Side-chain swaps in a minibinder against a NadR/Ttd14 AAA domain-containing protein

The binder covers a largely helical surface of its target, a NadR/Ttd14 AAA domain-containing protein. Tyrosine, phenylalanine, methionine and alanine lie there among glutamines and arginines, beside a loop bearing isoleucine, serine and arginine. The binder is 63 residues long and meets this surface with two helices.

Target sequence: MTGVRHPHPAHGSGWHVLTGGPSSGKTTTVNLLHARGYATTMEHARHYIDLQRISGRSIRQIRDRQAQFQRAVVAMQIQQERDLDPAQTVFLDRALPDSLAYYRFLGIDPDPALRDAVTQARYATVFLLDLLPLAPDYARTEDAAAQQRLHELIGQVYRELPFPVVTVPALPPDERVQFILDRTR

Starting binder sequence: MTALERELEEFEAAHRDFIAAAERVFGNTNSPGYKEFRRILDEFYDDYMRDYRELKAAEEAAQ

A model of the two together, with the target as the first chain:
Amino acid sequence: MTGVRHPHPAHGSGWHVLTGGPSSGKTTTVNLLHARGYATTMEHARHYIDLQRISGRSIRQIRDRQAQFQRAVVAMQIQQERDLDPAQTVFLDRALPDSLAYYRFLGIDPDPALRDAVTQARYATVFLLDLLPLAPDYARTEDAAAQQRLHELIGQVYRELPFPVVTVPALPPDERVQFILDRTR
Amino acid sequence: MTALERELEEFEAAHRDFIAAAERVFGNTNSPGYKEFRRILDEFYDDYMRDYRELKAAEEAAQ
């Protein structure tokens, strides 16, 4: 028989989320944290989540395919976060609330499993990495506009949750890592 | 190799990496959870390949 535990603080885990739209430099930052010996997770769906175009197809033409894929991503992410050690400090390469942002971007309602999982999630800090400067020609594309919109939705979703959100400015990679580490102690 | 073929090569590499990651996360590939995950992902892959074949056929017809 397990005894009754005292409640955990609402924001008491050592899990720090790194998030942001495509082209935010998030993967580079996570890799540098890993190289410095910190525990990290990895984003598993970069090519499918970031809306990389198939030549000749628009976002609208692939929307249903992206929605189908998001259900698989959610299933995997729920399992991954369930398996994390609640006492371990971990830097997460995106988290369950990112999936809410993708659902909003696609114009679909989240299923109850995703809503429940997000409600139960506990993160210490959410680091929202600003998008890096885009080349002028790319900045005028539909893909760049979609990346900006997704970045905004990610920020919106996380700010609706009871966890601290810290904007990480566009800095050189090592300076971004130090900025994050200074704020995780 | 054409740009479209290069894109497929990149997609296939990402697809293999995603499956490998899922195998680590789920652990047991015979589990109902993994099987449902794969059913969804295989549907996505088939849709991608249908689009790829249509675009490839159009590219060849234009040559």

All structures and binding changes described here are computed predictions, not laboratory observations. Each variant makes one swap in the baseline, the best design up to that point, which at first is the starting binder.

1. Which is predicted to bind more tightly, the D51Y variant or the baseline? The baseline. Binder D51, on helix 2, forms salt bridges with target R57 and R65. Tyrosine lacks the negative charge they require, which probably explains the loss, though the variant cannot be placed reliably on the target.

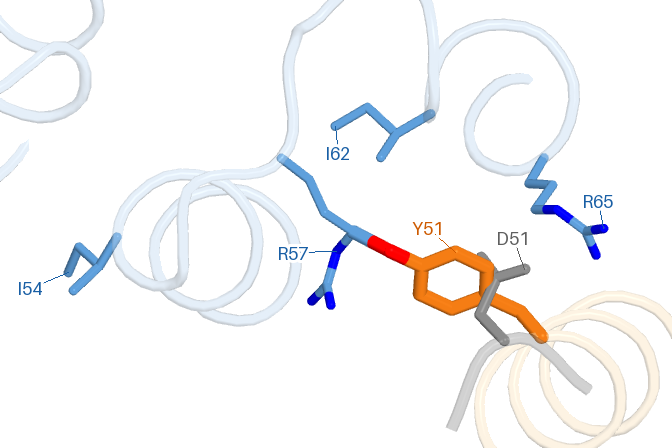
D51Y beside target I54, R57, I62 and R65, with the old side chain gray, the new one orange and target residues blue. The close-ups each come from a single predicted structure, whose polar contacts are dashed; a bond that most other predictions lack is treated as absent in the text.

2. Does D51F leave predicted binding unchanged? No, it goes down. The bound arrangement is again uncertain, but rings with and without a hydroxyl both fall short, suggesting that the target's arginines prefer an acidic partner.

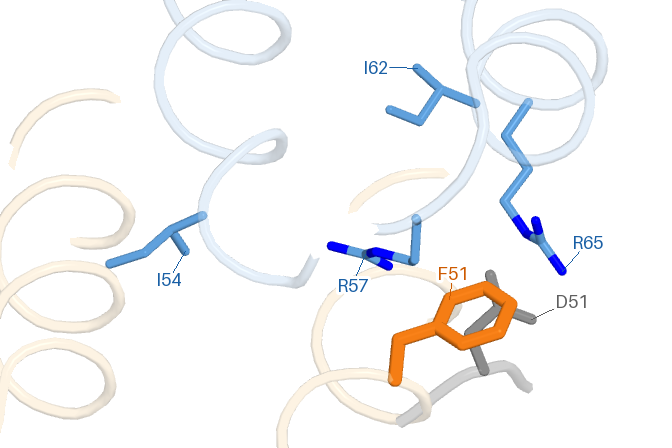
D51F beside target I54, R57, I62 and R65.

3. What is the expected outcome of F26M? Probably much weaker binding. Binder F26, on helix 1, rests against target M76. Methionine's contacts are unresolved; although hydrophobic, its flexible chain may be a poor substitute for a broad, rigid ring.

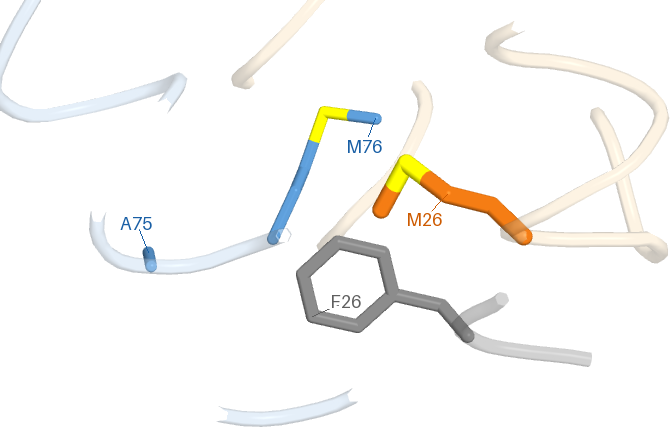
F26M with target A75 and M76.

4. Between F26E and the baseline, which is modelled as the tighter binder? The baseline, by far. No dependable complex emerges, but putting a charge against target M76 is plausibly costly. Like methionine, glutamate also gives up the aromatic ring.

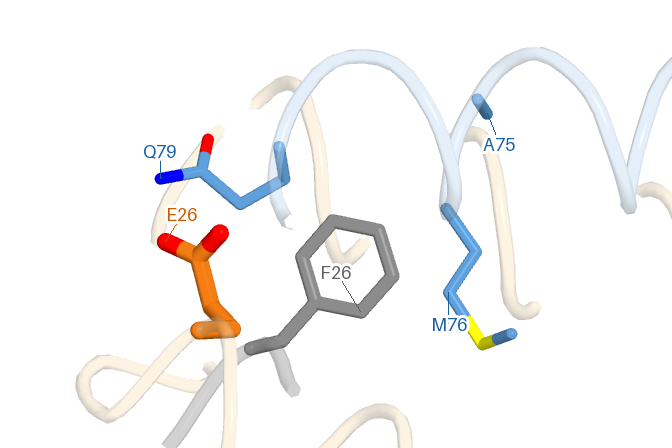
F26E with target A75, M76 and Q79.

5. Is computed binding the same after F37Y? No, it falls sharply. Binder F37, on helix 2, lies against target A72 and M76. Tyrosine adds only a hydroxyl, which may find neither room nor a hydrogen-bond partner there, although the structure is too uncertain to tell.

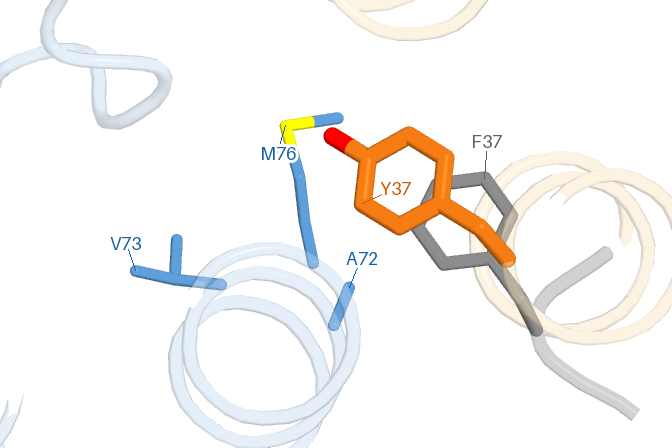
F37Y near target A72, V73 and M76.

6. What is F37L expected to do to binding? Probably diminish it. Leucine still touches target A72 but no longer reaches M76. Binder L41 gains contact with target A72, while binder E7, A21 and D47 lose interactions with target S55, H44 and R65, respectively. Taken with F37Y, this suggests a spot that needs phenylalanine's reach without a polar tip.

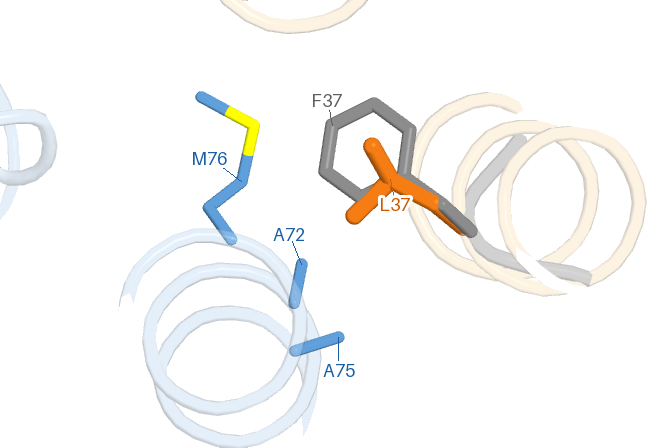
F37L near target A72, A75 and M76.

7. Compare F18M with the baseline: which has the stronger predicted binding? The baseline does. Binder F18, on helix 1, nestles among target H44, A45, Y48, F69, V73 and M76. Methionine presumably fills this hollow less well, though its placement cannot be trusted.

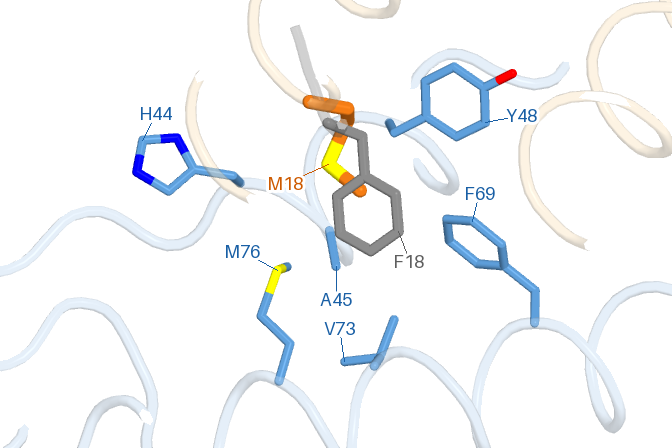
F18M among target H44, A45, Y48, F69, V73 and M76.

8. Does E54S leave modelled binding unchanged? Yes, roughly, so the swap is not kept. Serine gives up the salt bridge from helix 2 to target R57. Binder E7 picks up that arginine while losing a hydrogen bond to target S55, a rearrangement that may compensate.

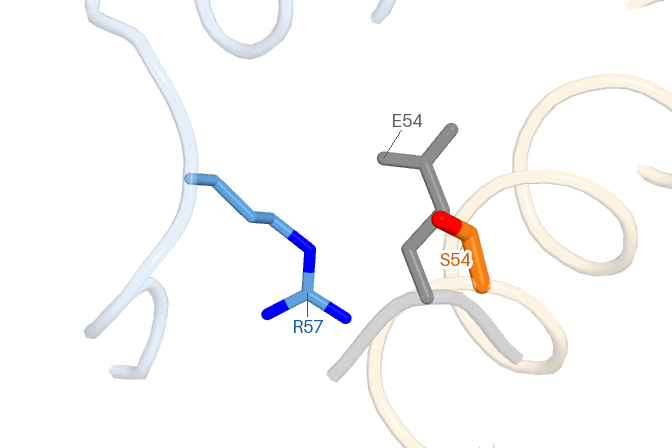
E54S with target R57.

9. What outcome is expected from F11Y? Probably weaker binding. Binder F11, on helix 1, leans on target Y48. An added hydroxyl might crowd that contact or be shut away from water, but there is no reliable structure to check.

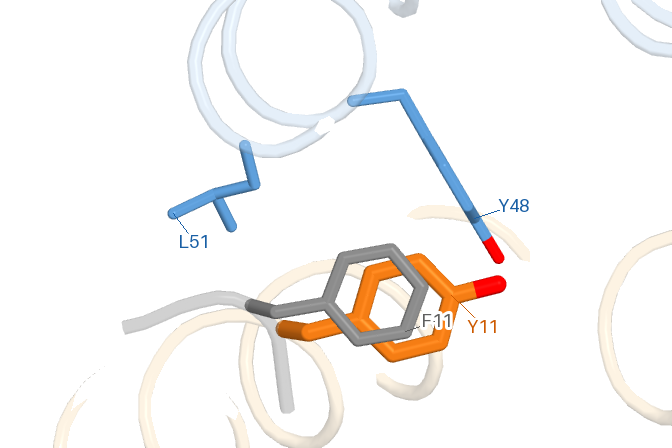
F11Y beside target Y48 and L51.

10. Which is computed to bind more tightly, E43A or the baseline? The E43A variant, by a wide margin, and it becomes the baseline. Binder E43, on helix 2, hydrogen-bonds to target Q68, whereas alanine only grazes it. Elsewhere, binder L4 and Y52 now meet target I54, and binder L55 meets target G56. The glutamate may cost more in lost hydration than its hydrogen bond repays, and small, helix-favoring alanine may let the binder settle better.

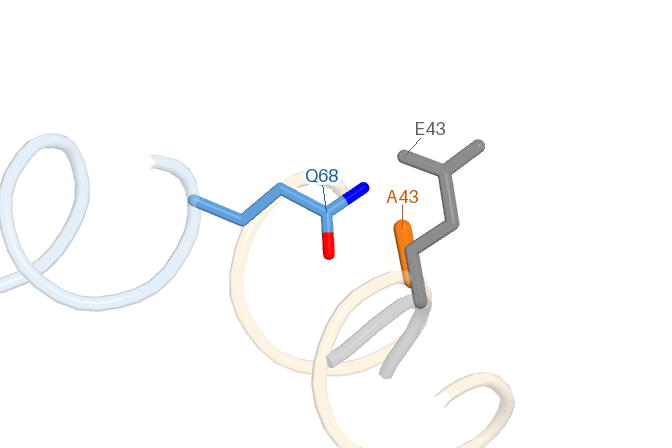
E43A with target Q68.

11. Does adding I40Y leave predicted binding where it is? No, it rises greatly, and the baseline now carries both E43A and I40Y. On helix 2, isoleucine contacts target R71 and A72; tyrosine keeps these and reaches target Q68, against which binder A43 also settles. Binder F18 and L55 lose touch with target V73 and G56, respectively, and binder E36 nears the like-charged target D111. This partly polar patch may suit tyrosine better than a branched hydrocarbon.

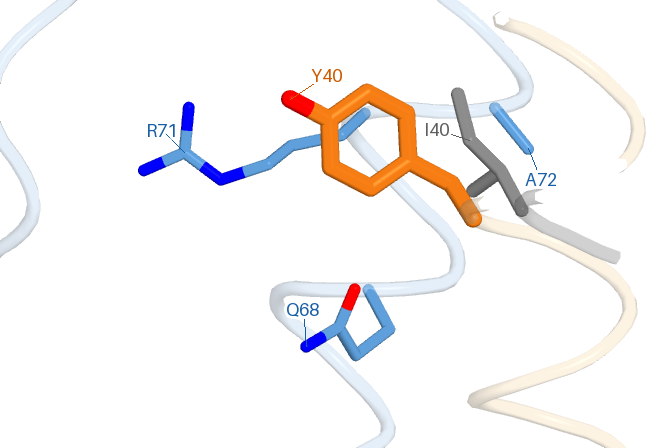
I40Y with target Q68, R71 and A72.

12. What is the expected effect of D47S? Probably unchanged binding, and the baseline stays. Binder D47, on helix 2, lies against target R65 and forms a salt bridge with it. Serine stays in contact and hydrogen-bonds to that arginine through both side chain and backbone, apparently a fair exchange.

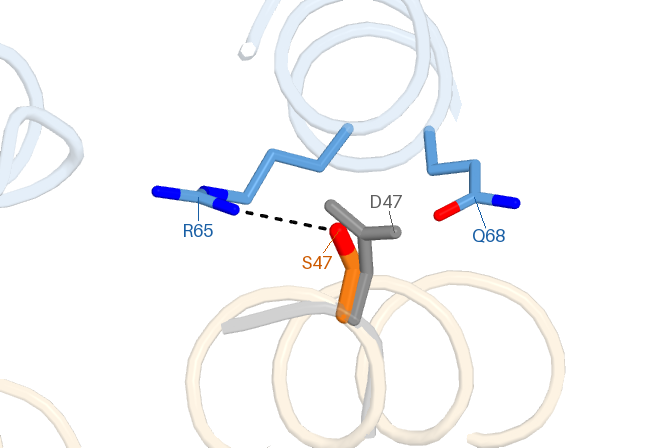
D47S beside target R65 and Q68.

13. Of Y40A and the baseline, which is predicted to hold the target more tightly? Neither; they look equivalent, and tyrosine stays. Alanine retains target R71 and A72 but loses Q68, so the ring's extra reach seems dispensable. Binder E36 is no longer close to target D111, but another like-charged pair appears, binder R39 and target R71.

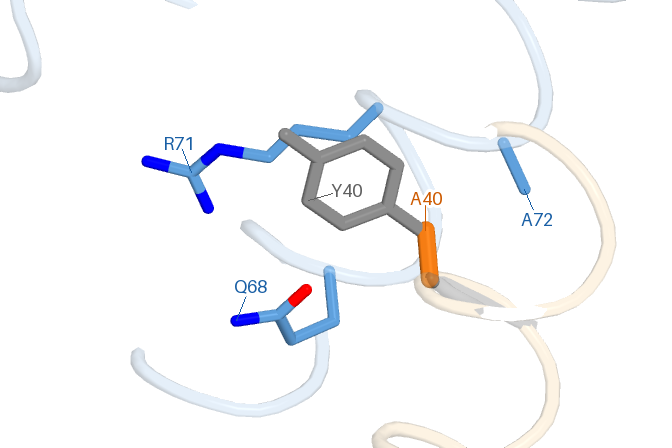
Y40A with target Q68, R71 and A72.

14. Does computed binding hold steady with Y40N? Yes, more or less, and the baseline stands. Asparagine likewise touches target R71 and A72 without Q68. Among other shifts, the backbone of binder F44 gains a hydrogen bond to target Q68, while binder F11 and A22 part from target L51 and M76, respectively. A modest polar side chain appears acceptable here.

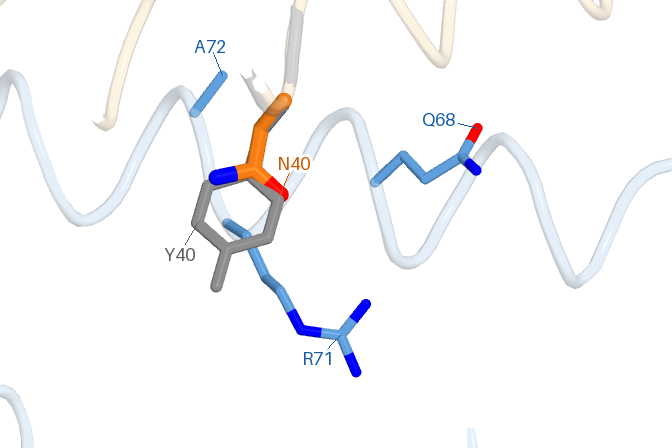
Y40N with target Q68, R71 and A72.

15. What is expected of D51Y on the present baseline? Probably much weaker binding. Tyrosine lies against target R57 and R65, but aspartate's salt bridges are gone, as are the hydrogen bonds from binder E7 to target S55. As the earlier swaps here suggest, bulk seems unable to replace charge.

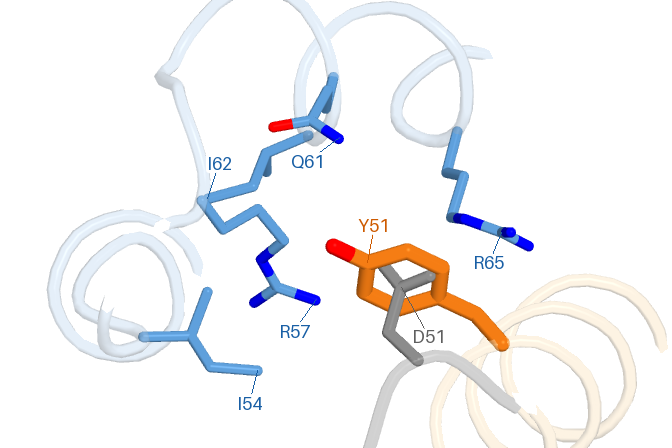
D51Y beside target I54, R57, Q61, I62 and R65.

16. Set A14G against the baseline: which is modelled to bind better? Neither stands out, so alanine remains. Binder A14, on helix 1, sits against target Y48, which glycine hardly brushes. The binder's own Y48 also loses contact with target Q52. The methyl group appears to contribute little.

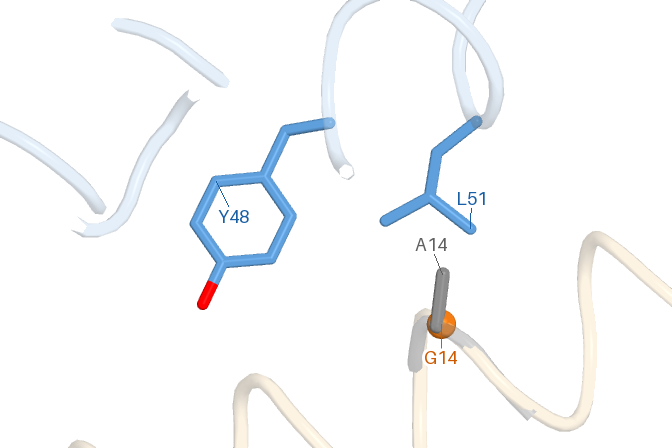
A14G near target Y48 and L51.

17. Is predicted binding unchanged by E7S? Essentially yes, and the swap is not adopted. Binder E7, on helix 1, hydrogen-bonds to the backbone and side chain of target S55, while serine makes no lasting contact. Target I54 loses binder L4 and Y52 but gains binder D51. Water may readily replace these hydrogen bonds.

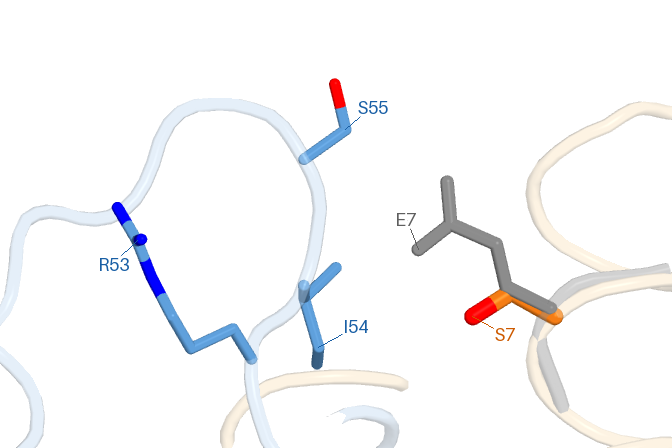
E7S near target R53, I54 and S55.

18. What is the expected result of Y40L? Probably greatly diminished binding. Leucine touches target R71 and A72 and misses Q68, but so do alanine and asparagine, so those contacts do not explain the drop. Binder L4, F11 and A14 also lose their packing on target I54, L51 and Y48, respectively. Since isoleucine fares poorly too, a bulky, branched aliphatic residue here may disturb how the binder sits.

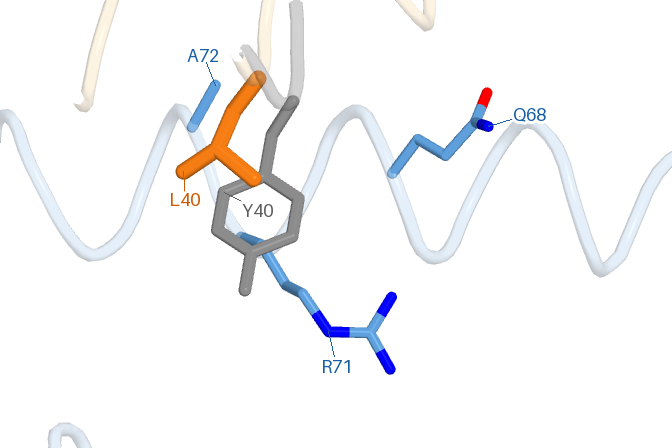
Y40L with target Q68, R71 and A72.

The best design overall carries E43A and I40Y. It is predicted to bind far better than the starting binder, with a confidently modelled interface.

Final binder sequence: MTALERELEEFEAAHRDFIAAAERVFGNTNSPGYKEFRRYLDAFYDDYMRDYRELKAAEEAAQ

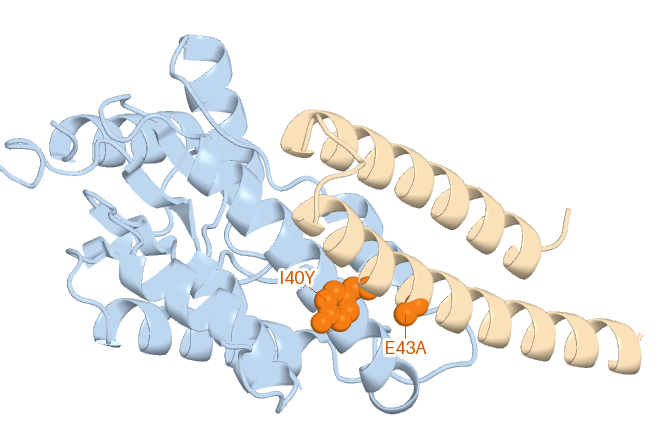
The final complex, with the target pale blue, the binder pale orange and the swapped side chains Y40 and A43 as orange spheres.

What, then, does this target want from a binder? The predictions favor a core of phenylalanines: binder F11 against target Y48, binder F18 between target Y48, F69 and M76, and binder F26 and F37 around target M76. Every replacement tried at these positions, whether tyrosine, methionine, leucine or glutamate, lowers predicted binding. The predictions also favor aspartate over an aromatic ring at binder position 51, facing target R57 and R65.

Near target Q68, they favor alanine over glutamate at binder position 43. At binder position 40, tyrosine, alanine and asparagine serve about equally, while isoleucine and leucine are the ones to avoid. Other binder positions look more forgiving: E7, D47 and E54 each accept serine, and A14 accepts glycine, at least one swap at a time.